# Reading a minibinder interface on a putative acyl-CoA thioester hydrolase

Target, a putative acyl-CoA thioester hydrolase: MQKKKKFSRESLVTMTELVLPNDTNTLNNLMGGRLMHWMDIVSAIAAQKHSNRIVVTASADSISFGNPIQLGNVVTLRAHVTRAFNSSMEVHIMVSAEDIPSGKKVDTNRAFFTFVAVDQSGRPIDVPEVVPETEEEKELYASALRRRQLRLVLAKRMKPEEATELRSIFYPDEALATAEADTKAKK

Starting minibinder, 63 residues: DEEVEFVLDMVYEALKRGNPSRRPIYFMIDALFYIRNNMDDLDEGEERRIRSLLRKAERKLRQ

Structure prediction before any mutation:
Amino acid sequence: MQKKKKFSRESLVTMTELVLPNDTNTLNNLMGGRLMHWMDIVSAIAAQKHSNRIVVTASADSISFGNPIQLGNVVTLRAHVTRAFNSSMEVHIMVSAEDIPSGKKVDTNRAFFTFVAVDQSGRPIDVPEVVPETEEEKELYASALRRRQLRLVLAKRMKPEEATELRSIFYPDEALATAEADTKAKK
Amino acid sequence: DEEVEFVLDMVYEALKRGNPSRRPIYFMIDALFYIRNNMDDLDEGEERRIRSLLRKAERKLRQ
């Protein structure tokens, strides 16, 4: 009850960048490493706003939608914390690129970064819980646990049968809930 | 790897079952990319299976 809570929207960070020649490869496309750096920055700021602590990146995963980002595009990165797990936080980032002369704007990337809040000695420290408000925020909140369980199963730190939220997206929740209740009730 | 096969089997069965809503399909795509990007010791069969499942998931989104 006394744990701090923050709305997901309180961590929203928007970052805008102009793609300059030094940001591009020989085809005049934004280098992937530069984009990853921008995503790390904007998402670290979101995690810092949520935790009010120094954060370290624990993992990153990004999906490209196949729309290259070109020299002269204006890139907008929007990030917010989807869910917290004691000392760790997942951040969702959406990236879009705009070609201002034509008015074209497209989504280019989506990413999920995980951060751990640390004290001055580098030890993990607890962060506030996230409160989702919109339906999109609630879905990101629920799926964040599924993504965490996936990571734990693949790292062999959680057994597949224990990953109830990961399994729920693939199996009827009603059947699983009924089977578990019936097992506990019967002797 | 047993854990990789477990996740791939779940994705396969879910996509085979018909027309899942778009939210589970997006999660399946995220999961497949996570495996490909973060599991160092995938064999050729696992990589082909991931590619096949990604194509199937993307087709379902276009329907």
């Amino acid at each position: 009850m006394q744990k701090k809570k923050k709305f997901s929207r309180e961590s929203l960070v928007t970052m805008t960048e102009l793609v300059l020649p030094n940001d591009t490869n020989t085809l005049n496309n934004l280098m992937g490493g530069r984009l990853m750096h921008w995503m790390d920055i904007v998402s670290a700021i979101a995690a810092q706003k949520h935790s009010n602590r120094i954060v370290v990146t624990a993992s990153a995963d990004s999906i490209s939608f196949g729309n290259p980002i070109q020299l002269g595009n204006v890139v907008t990165l929007r990030a917010h914390v989807t869910r917290a797990f004691n000392s760790s936080m997942e951040v969702h980032i959406m990236v879009s690129a705009e070609d201002i002369p034509s008015g074209k704007k497209v989504d280019t990337n989506r990413a999920f970064f995980t951060f751990v809040a640390v004290d001055q000695s580098g030890r993990p420290i607890d962060v506030p819980e996230v409160v989702p408000e919109t339906e999109e925020e609630k879905e990101l909140y629920a799926s964040a646990l599924r993504r965490r369980q996936l990571r734990l199963v693949l790292a062999k730190r959680m057994k597949p049968e224990e990953a109830t939220e990961l399994r729920s997206i693939f199996y009827p929740d009603e059947a699983l809930a009924t089977a578990e209740a019936d097992t506990k009730a019967k002797k | 790897d047993e854990e990789v096969e477990f996740v791939l089997d779940m994705v396969y069965e879910a996509l085979k079952r018909g027309n899942p809503s778009r939210r589970p399909i997006y999660f399946m795509i995220d999961a497949l990319f996570y495996i490909r990007n973060n599991m160092d010791d995938l064999d050729e069969g696992e990589e082909r299976r991931i590619r096949s499942l990604l194509r199937k998931a993307e087709r379902k989104l276009r329907q």

The target site has a hydrophobic helical surface formed by Leu150, Val153, Leu154, Pro160, Leu166, Ile169 and Phe170, with Glu139, Lys156, Tyr171 and several arginines nearby. Beside it, strands present Asp61, Ile63 and Arg110. The binder meets this site with its first two helices.

Structures and binding effects alike are computed by a model, so they are plausible guesses rather than measurements. Each variant is made from, and compared with, the best design so far, called the reference. Mutated residues always belong to the binder, and the residues they contact belong to the target.

## Variant 1

In helix 1, Glu3 touches target Val153 and Leu154 and forms a salt bridge with Lys156, while Val7 rests on Leu150. What happens on mutating Glu3 to Asp and Val7 to Ala?

Prediction: The pair is strongly disfavored by the calculation, and no reliable complex emerges. Both side chains shorten, so they may fall short of the hydrophobic surface.

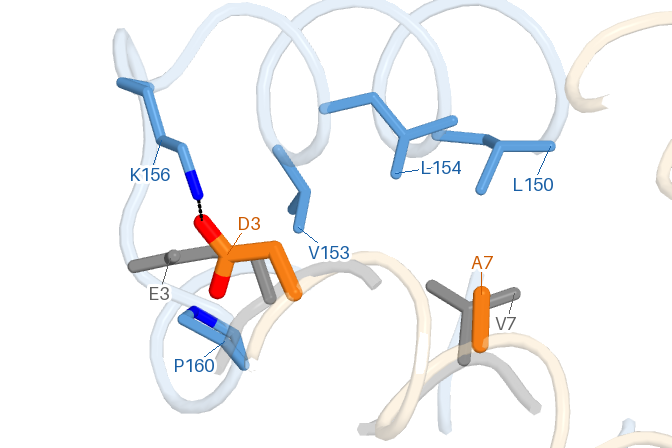
Glu3 to Asp and Val7 to Ala near target Leu150, Leu154 and Lys156, with old side chains gray, new ones orange and target residues blue. Dashes in these pictures mark polar contacts in a single prediction; the text follows the consensus of the predictions, so the two can differ.

## Variant 2

Terminal Asp1 pairs with target Lys156. In helix 1, Met10 lies against Leu166, Phe170 and Tyr171, and Glu13 grazes Tyr171. How do Asp1 to Tyr, Met10 to Val and Glu13 to Phe fare?

Prediction: Predicted binding is greatly reduced, and the binder's placement is uncertain. Losing a charge pair and putting a short, branched valine in the helix could both contribute.

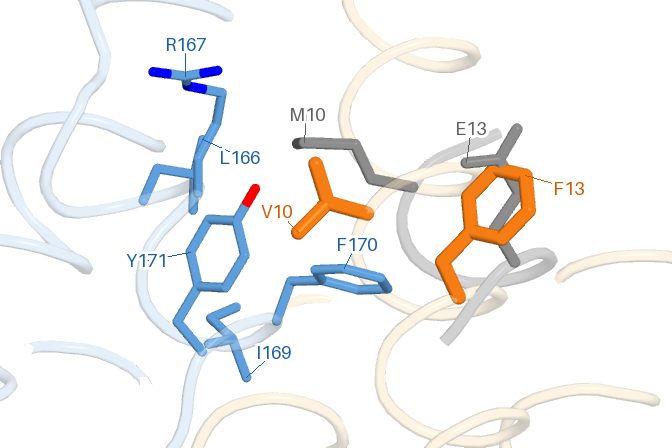
Met10 to Val and Glu13 to Phe beside target Leu166, Phe170 and Tyr171.

## Variant 3

Val4 and Arg17 in helix 1 brush target Leu154 and Phe170, respectively, while Ile35 in helix 2 packs against Leu154. What follows from Val4 to Met, Arg17 to Phe and Ile35 to Ala?

Prediction: The combination is predicted to be strongly deleterious. Alanine may leave Leu154 uncovered, but there is no dependable structure to confirm this.

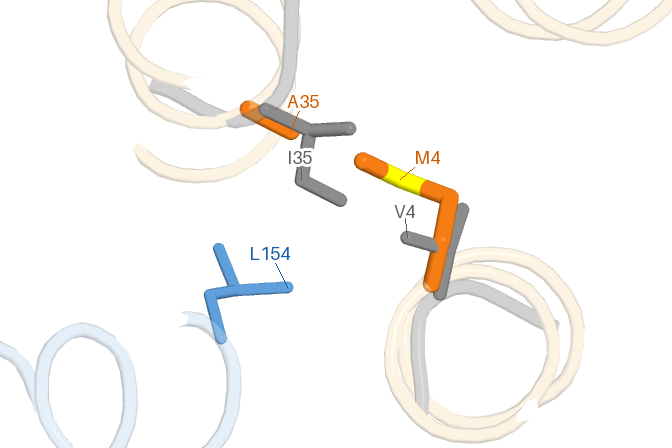
Ile35 to Ala and Val4 to Met around target Leu154.

## Variant 4

Phe27 in helix 2 contacts target Arg146, Arg147, Leu166, Ile169 and Phe170, and Glu3 pairs with Lys156. What is the effect of Glu3 to Tyr with Phe27 to Met?

Prediction: The calculation strongly disfavors this variant and cannot place it with confidence. A flexible methionine may substitute poorly for the broad ring, although the tyrosine could also be responsible.

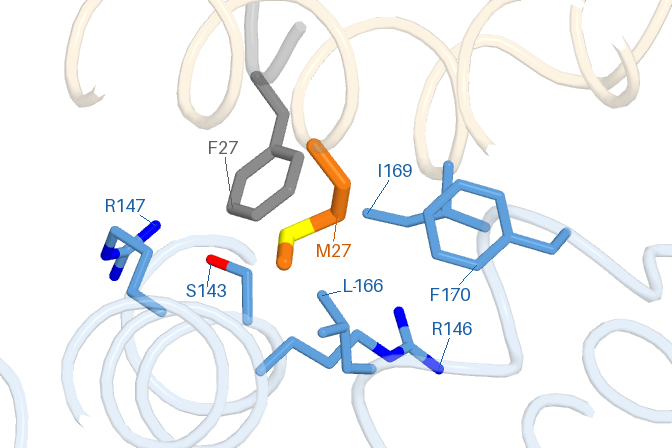
Phe27 to Met among target Arg146, Arg147, Leu166, Ile169 and Phe170.

## Variant 5

Met10 touches target Leu166, Phe170 and Tyr171. In helix 2, Tyr26 has no steady partner and Met28 meets Phe170. How do Met10 to Arg, Tyr26 to Gln and Met28 to Phe fare?

Prediction: Predicted binding is greatly improved, and this variant becomes the reference. Arg10 lies along Phe170 and Tyr171 and hydrogen-bonds to the latter, Gln26 reaches Arg110, and Phe28 covers Ile169 and Phe170, while binder Phe27 leaves Phe170. Arginine's long stem and polar tip plausibly suit this aromatic edge, as phenylalanine suits the hydrophobic patch, but no single mutation can be credited.

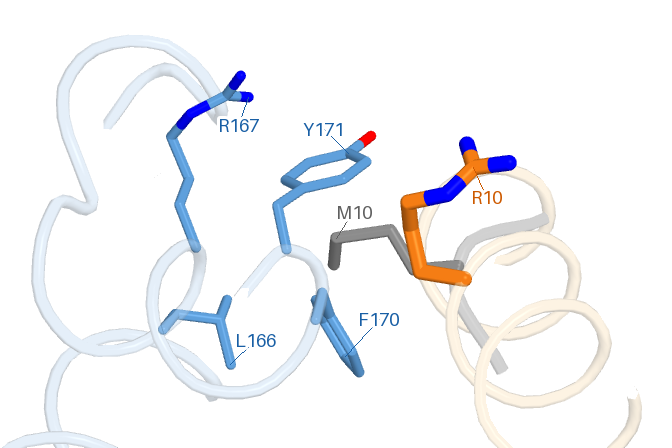
Met10 to Arg beside target Leu166, Phe170 and Tyr171.

## Variant 6

Arg10 hydrogen-bonds to target Tyr171, and neighboring Val11 touches Phe170. Asp30 in helix 2 sits on Ile63 and pairs with Arg110. What about Arg10 to Trp, Val11 to Phe and Asp30 to Tyr?

Prediction: Together they are predicted to be strongly deleterious. Trp10 meets Pro160, Leu166 and Phe170, Phe11 stays on Phe170, and Tyr30 packs widely and hydrogen-bonds to Asp61 and Arg151. These contacts apparently fail to repay the lost links to Tyr171 and Arg110 and the lost packing of binder Glu3.

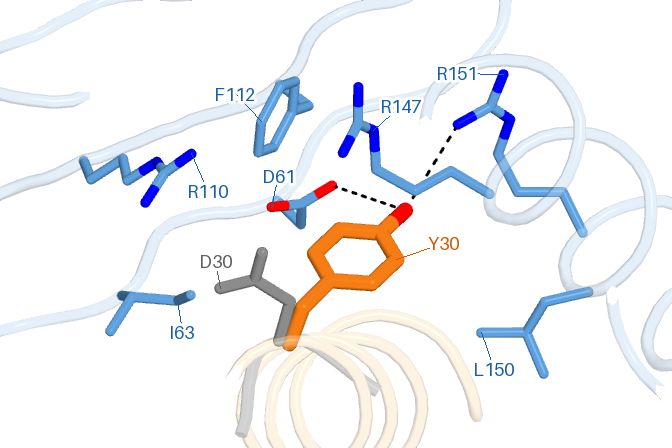
Asp30 to Tyr among target Asp61, Ile63, Arg110 and Arg151.

## Variant 7

Glu3 touches target Val153 and Leu154 and pairs with Lys156, while Arg23 in helix 2 leans on Glu139. What do Glu3 to Leu and Arg23 to Met do?

Prediction: Predicted binding is essentially unchanged, and the reference stays. Leu3 keeps the hydrophobic contacts without the salt bridge, Met23 turns to Arg146 and Ile169, and binder Arg10 loses Tyr171. New packing, including binder Phe6 and Val7 on Phe170, may offset the polar losses.

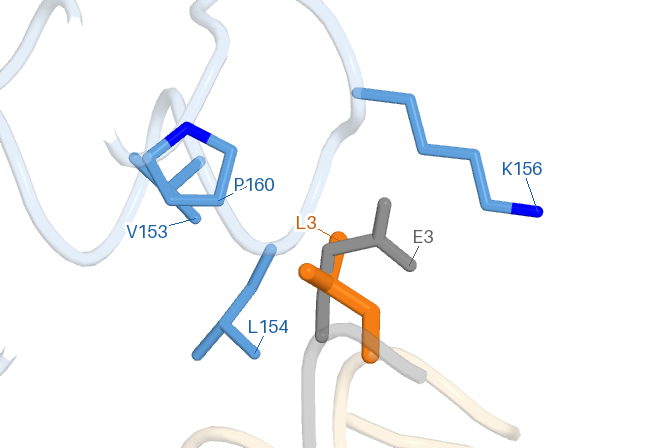
Glu3 to Leu near target Val153, Leu154 and Lys156.

## Variant 8

With Arg23 against target Glu139 and Asp30 paired with Arg110, what comes of Arg23 to Asn and Asp30 to Gln?

Prediction: Predicted binding is sharply reduced, with no trustworthy bound arrangement. A neutral amide cannot reproduce the salt bridge to Arg110, which may explain part of the loss.

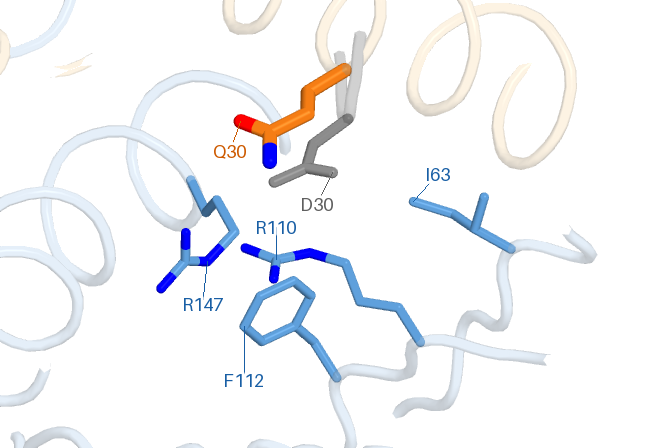
Asp30 to Gln, overlaid on the reference pose, near target Ile63, Arg110, Phe112 and Arg147.

## Variant 9

Glu3 pairs with target Lys156, Arg10 hydrogen-bonds to Tyr171, and Arg17 now hydrogen-bonds to the Phe170 backbone. How do Glu3 to Phe, Arg10 to Phe and Arg17 to Leu fare?

Prediction: The set is strongly disfavored by the calculation, and its binding mode is unresolved. None of the new side chains can make those polar links, which may help position helix 1.

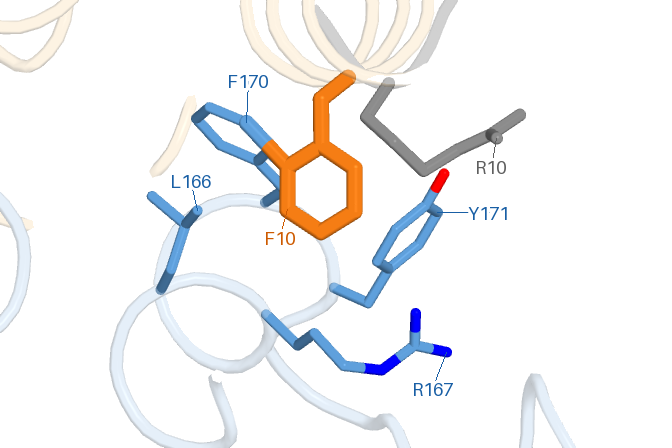
Arg10 to Phe beside target Leu166, Phe170 and Tyr171.

## Variant 10

Phe6 in helix 1 touches target Pro160, and Pro24, early in helix 2, touches Ile169. What results from Phe6 to Trp and Pro24 to Ala?

Prediction: The pair is predicted to be beneficial and is carried into the reference. Trp6 spans Pro160, Leu166 and Phe170, Ala24 keeps Ile169, and binder Phe27 gains Leu150. The larger ring probably covers the hydrophobic surface more fully, though alanine may also help helix 2 settle.

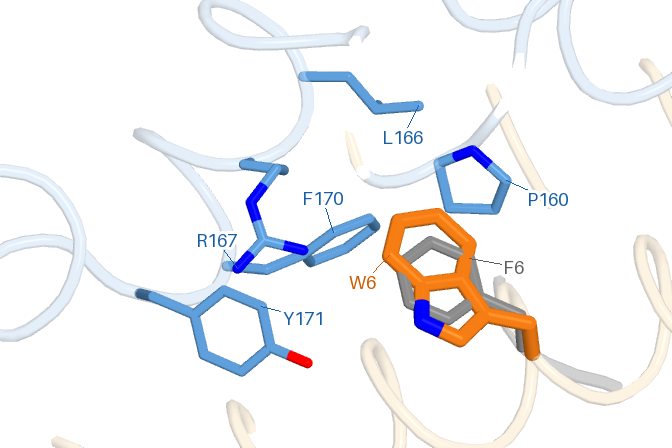
Phe6 to Trp near target Pro160, Leu166 and Phe170.

## Variant 11

Arg23 now forms a salt bridge with target Glu139, as Asp30 does with Arg110. What is the effect of Arg23 to His and Asp30 to Ala?

Prediction: Predicted binding is reduced. His23 still touches Glu139, but Ala30 only skims Asp61 and Ile63. Both salt bridges disappear and packing on Ile63 thins, any of which could account for the result.

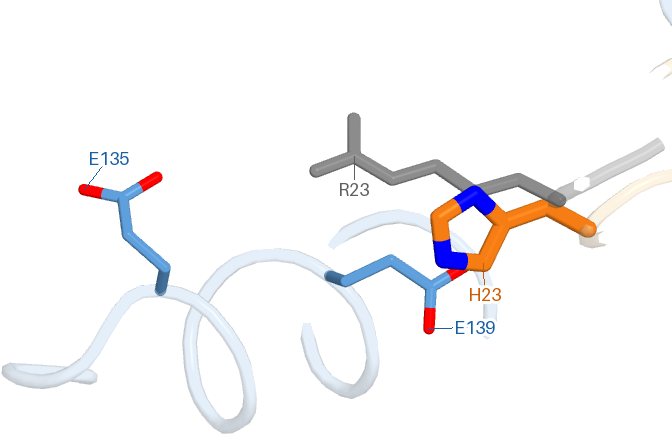
Arg23 to His near target Glu135 and Glu139.

## Variant 12

Asp1 and Glu3 both pair with target Lys156, Glu3 also touches Val153 and Leu154, and Asp30 pairs with Arg110. What about Asp1 to Glu, Glu3 to Phe and Asp30 to Glu?

Prediction: The calculation disfavors this variant. Glu1 keeps its salt bridge, Glu30 pairs with both Arg110 and Arg147, and Phe3 gains Pro160 but gives up Leu154 and the charge pair. Since Leu3 was tolerated without that charge, losing Leu154 may matter more, though the contacts give no clear explanation.

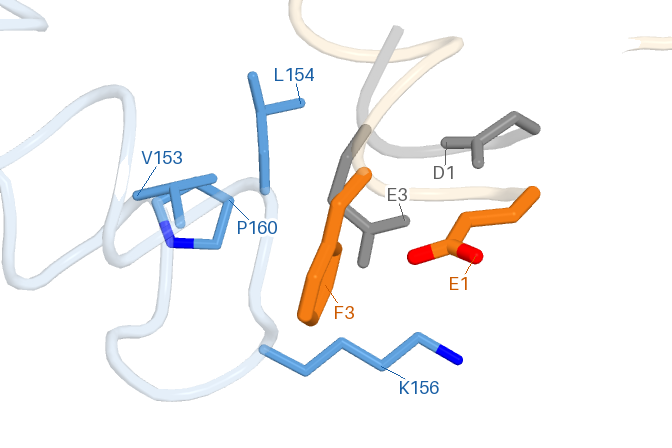
Glu3 to Phe and Asp1 to Glu near target Val153, Leu154, Lys156 and Pro160.

## Variant 13

Phe27 lies among target Arg146, Arg147, Leu150, Leu166 and Ile169, and Asp30 contacts Ile63 and Arg110. What follows from Phe27 to Val and Asp30 to Tyr?

Prediction: The pair is predicted to be deleterious. Val27 retains only Ile169, while Tyr30 again trades the Arg110 salt bridge for wider packing and hydrogen bonds to Asp61 and Arg151. Valine probably underfills the middle of the interface, and tyrosine may carry its own cost.

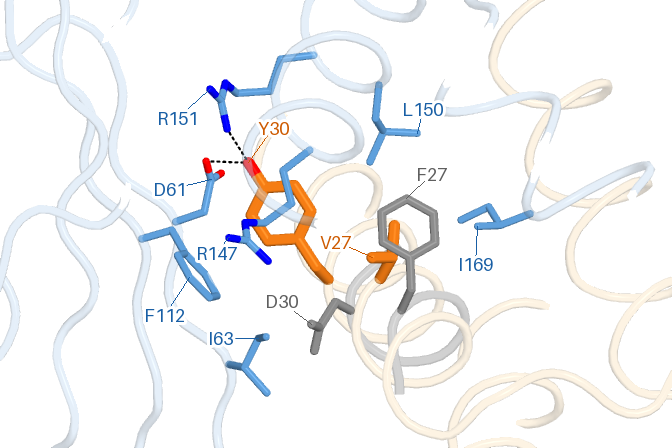
Asp30 to Tyr and Phe27 to Val among target Asp61, Ile63, Arg151 and Ile169.

## Variant 14

Trp6 covers target Pro160, Leu166 and Phe170, Asp30 pairs with Arg110, and Asn37 in helix 2 grazes Asp61 and Ser62. How do Trp6 to Val, Asp30 to Met and Asn37 to Tyr fare?

Prediction: Predicted binding is greatly reduced. Val6 meets Ile169 and Phe170, Met30 touches Asp61, Arg147 and Leu150 without a salt bridge, and Tyr37 makes little contact. Binder Glu3 and Val7 lose Leu154 and Leu150, respectively, suggesting that helix 1 shifts.

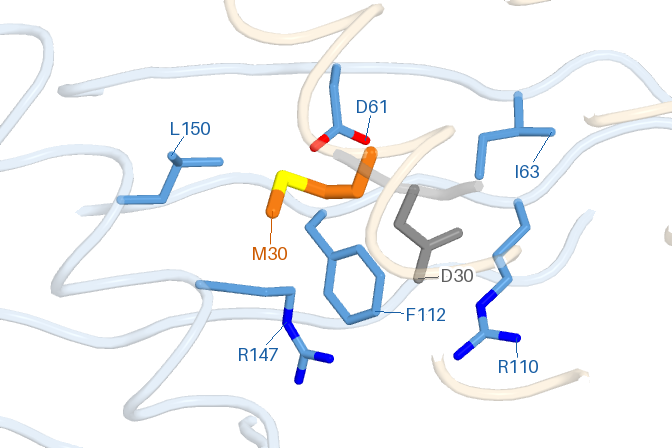
Asp30 to Met among target Asp61, Arg110, Arg147 and Leu150.

## Variant 15

Binder Asn19, in a loop, and Arg62, in helix 3, make no lasting contact with the target. What do Asn19 to Gly and Arg62 to Ala do?

Prediction: The mutations are predicted to be neutral and are not kept. Neither new residue engages the target, which probably explains the indifference.

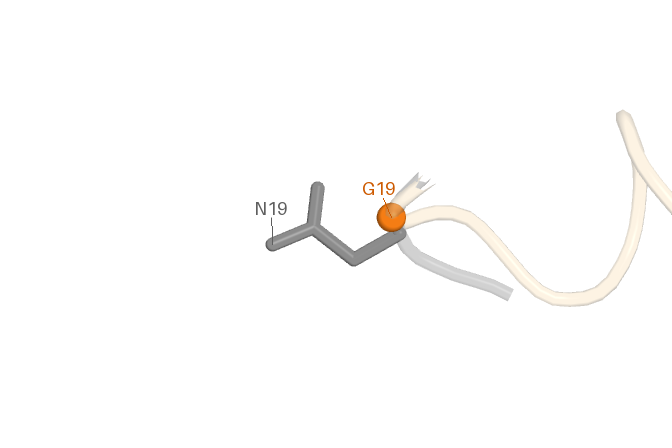
Asn19 to Gly, with no target residue close enough to draw.

## Variant 16

Trp6 spans target Pro160, Leu166 and Phe170, Arg10 hydrogen-bonds to Tyr171, and Tyr34 in helix 2 touches Asp61, Arg151 and Leu154. What comes of Trp6 to Tyr, Arg10 to Trp and Tyr34 to Trp?

Prediction: This variant is disfavored by the calculation. Tyr6 keeps only Pro160, Trp10 spreads over the vacated surface without the hydrogen bond, and Trp34 keeps the same partners. Tryptophan at position 10 seems a poor replacement for Trp6 and Arg10 together.

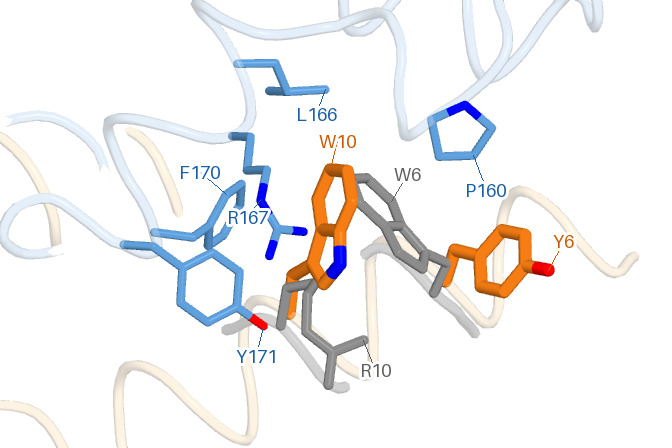
Arg10 to Trp and Trp6 to Tyr near target Pro160, Leu166, Phe170 and Tyr171.

## Variant 17

Glu3 contacts target Val153, Leu154 and Lys156, and Phe28 covers Ile169 and Phe170. What is the effect of Glu3 to Asp with Phe28 to Ser?

Prediction: Predicted binding is reduced. Asp3 keeps the salt bridge but misses Leu154, and Ser28 hardly reaches Phe170. Binder Trp6 also loses Phe170, and Ile35 loses Leu154, so poorer hydrophobic coverage is the likely cause.

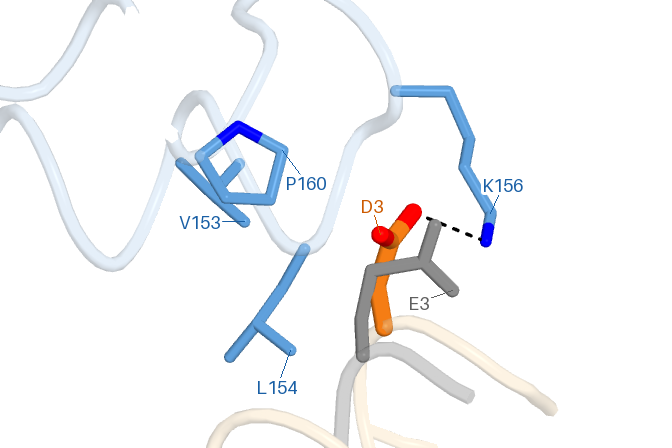
Glu3 to Asp near target Val153, Leu154 and Lys156.

## Variant 18

At opposite ends of helix 2, Arg23 pairs with target Glu139 and Asn38 brushes Ala60. How do Arg23 to Tyr and Asn38 to Lys fare?

Prediction: The pair is favored by the calculation and joins the reference. Tyr23 rests on Glu139 without a salt bridge, and binder Phe27 loses Leu150. Lys38 hydrogen-bonds to the Ala60 backbone and pairs with Asp61. This new link to the strand may outweigh the losses, though neither mutation is tested alone.

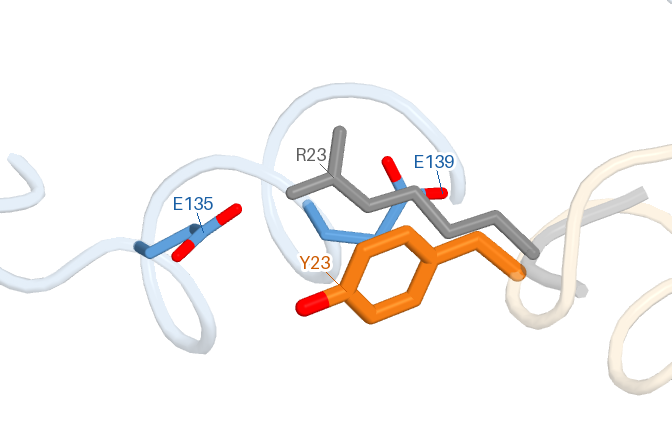
Arg23 to Tyr near target Glu135 and Glu139.

## The final design

Variant 18 is the best design overall, with predicted binding greatly improved over the start. It carries Phe6 to Trp, Met10 to Arg, Arg23 to Tyr, Pro24 to Ala, Tyr26 to Gln, Met28 to Phe and Asn38 to Lys.

Final sequence: DEEVEWVLDRVYEALKRGNPSRYAIQFFIDALFYIRNKMDDLDEGEERRIRSLLRKAERKLRQ

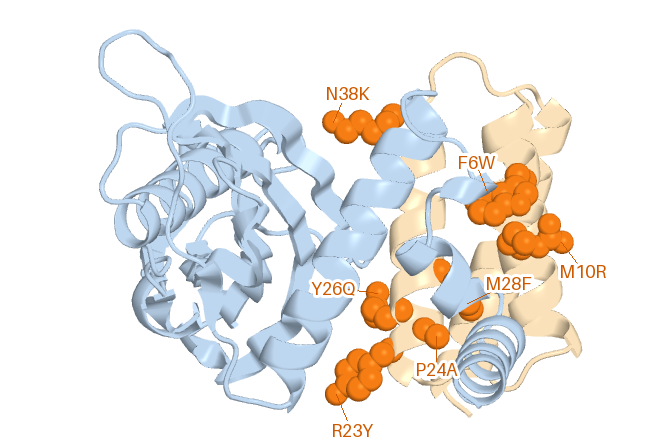
The final complex, with the target pale blue, the binder pale orange and side chains that differ from the start as orange spheres.

## What this target wants from a binder

Because mutations come in groups, preferences at single positions are inferences. The predictions favor large aromatic side chains over target Pro160, Leu166, Ile169 and Phe170, supplied by binder Trp6, Phe27 and Phe28. Binder Val7, Tyr34 and Ile35 extend this cover to target Leu150 and Leu154, and position 3 appears to need a side chain that reaches Leu154, as glutamate and leucine do.

Around this core, the predictions favor matched polar partners: binder Asp30 with target Arg110, Arg10 with Tyr171, and Lys38 with Ala60 and Asp61. Binder position 23 does not seem to require a charge, and positions 19 and 62 tolerate the small residues tried.

The calculation disfavors variants that shrink binder positions 6, 7, 27, 28 or 35, put an aromatic ring at position 10, or replace Asp30, even when the replacement makes more contacts.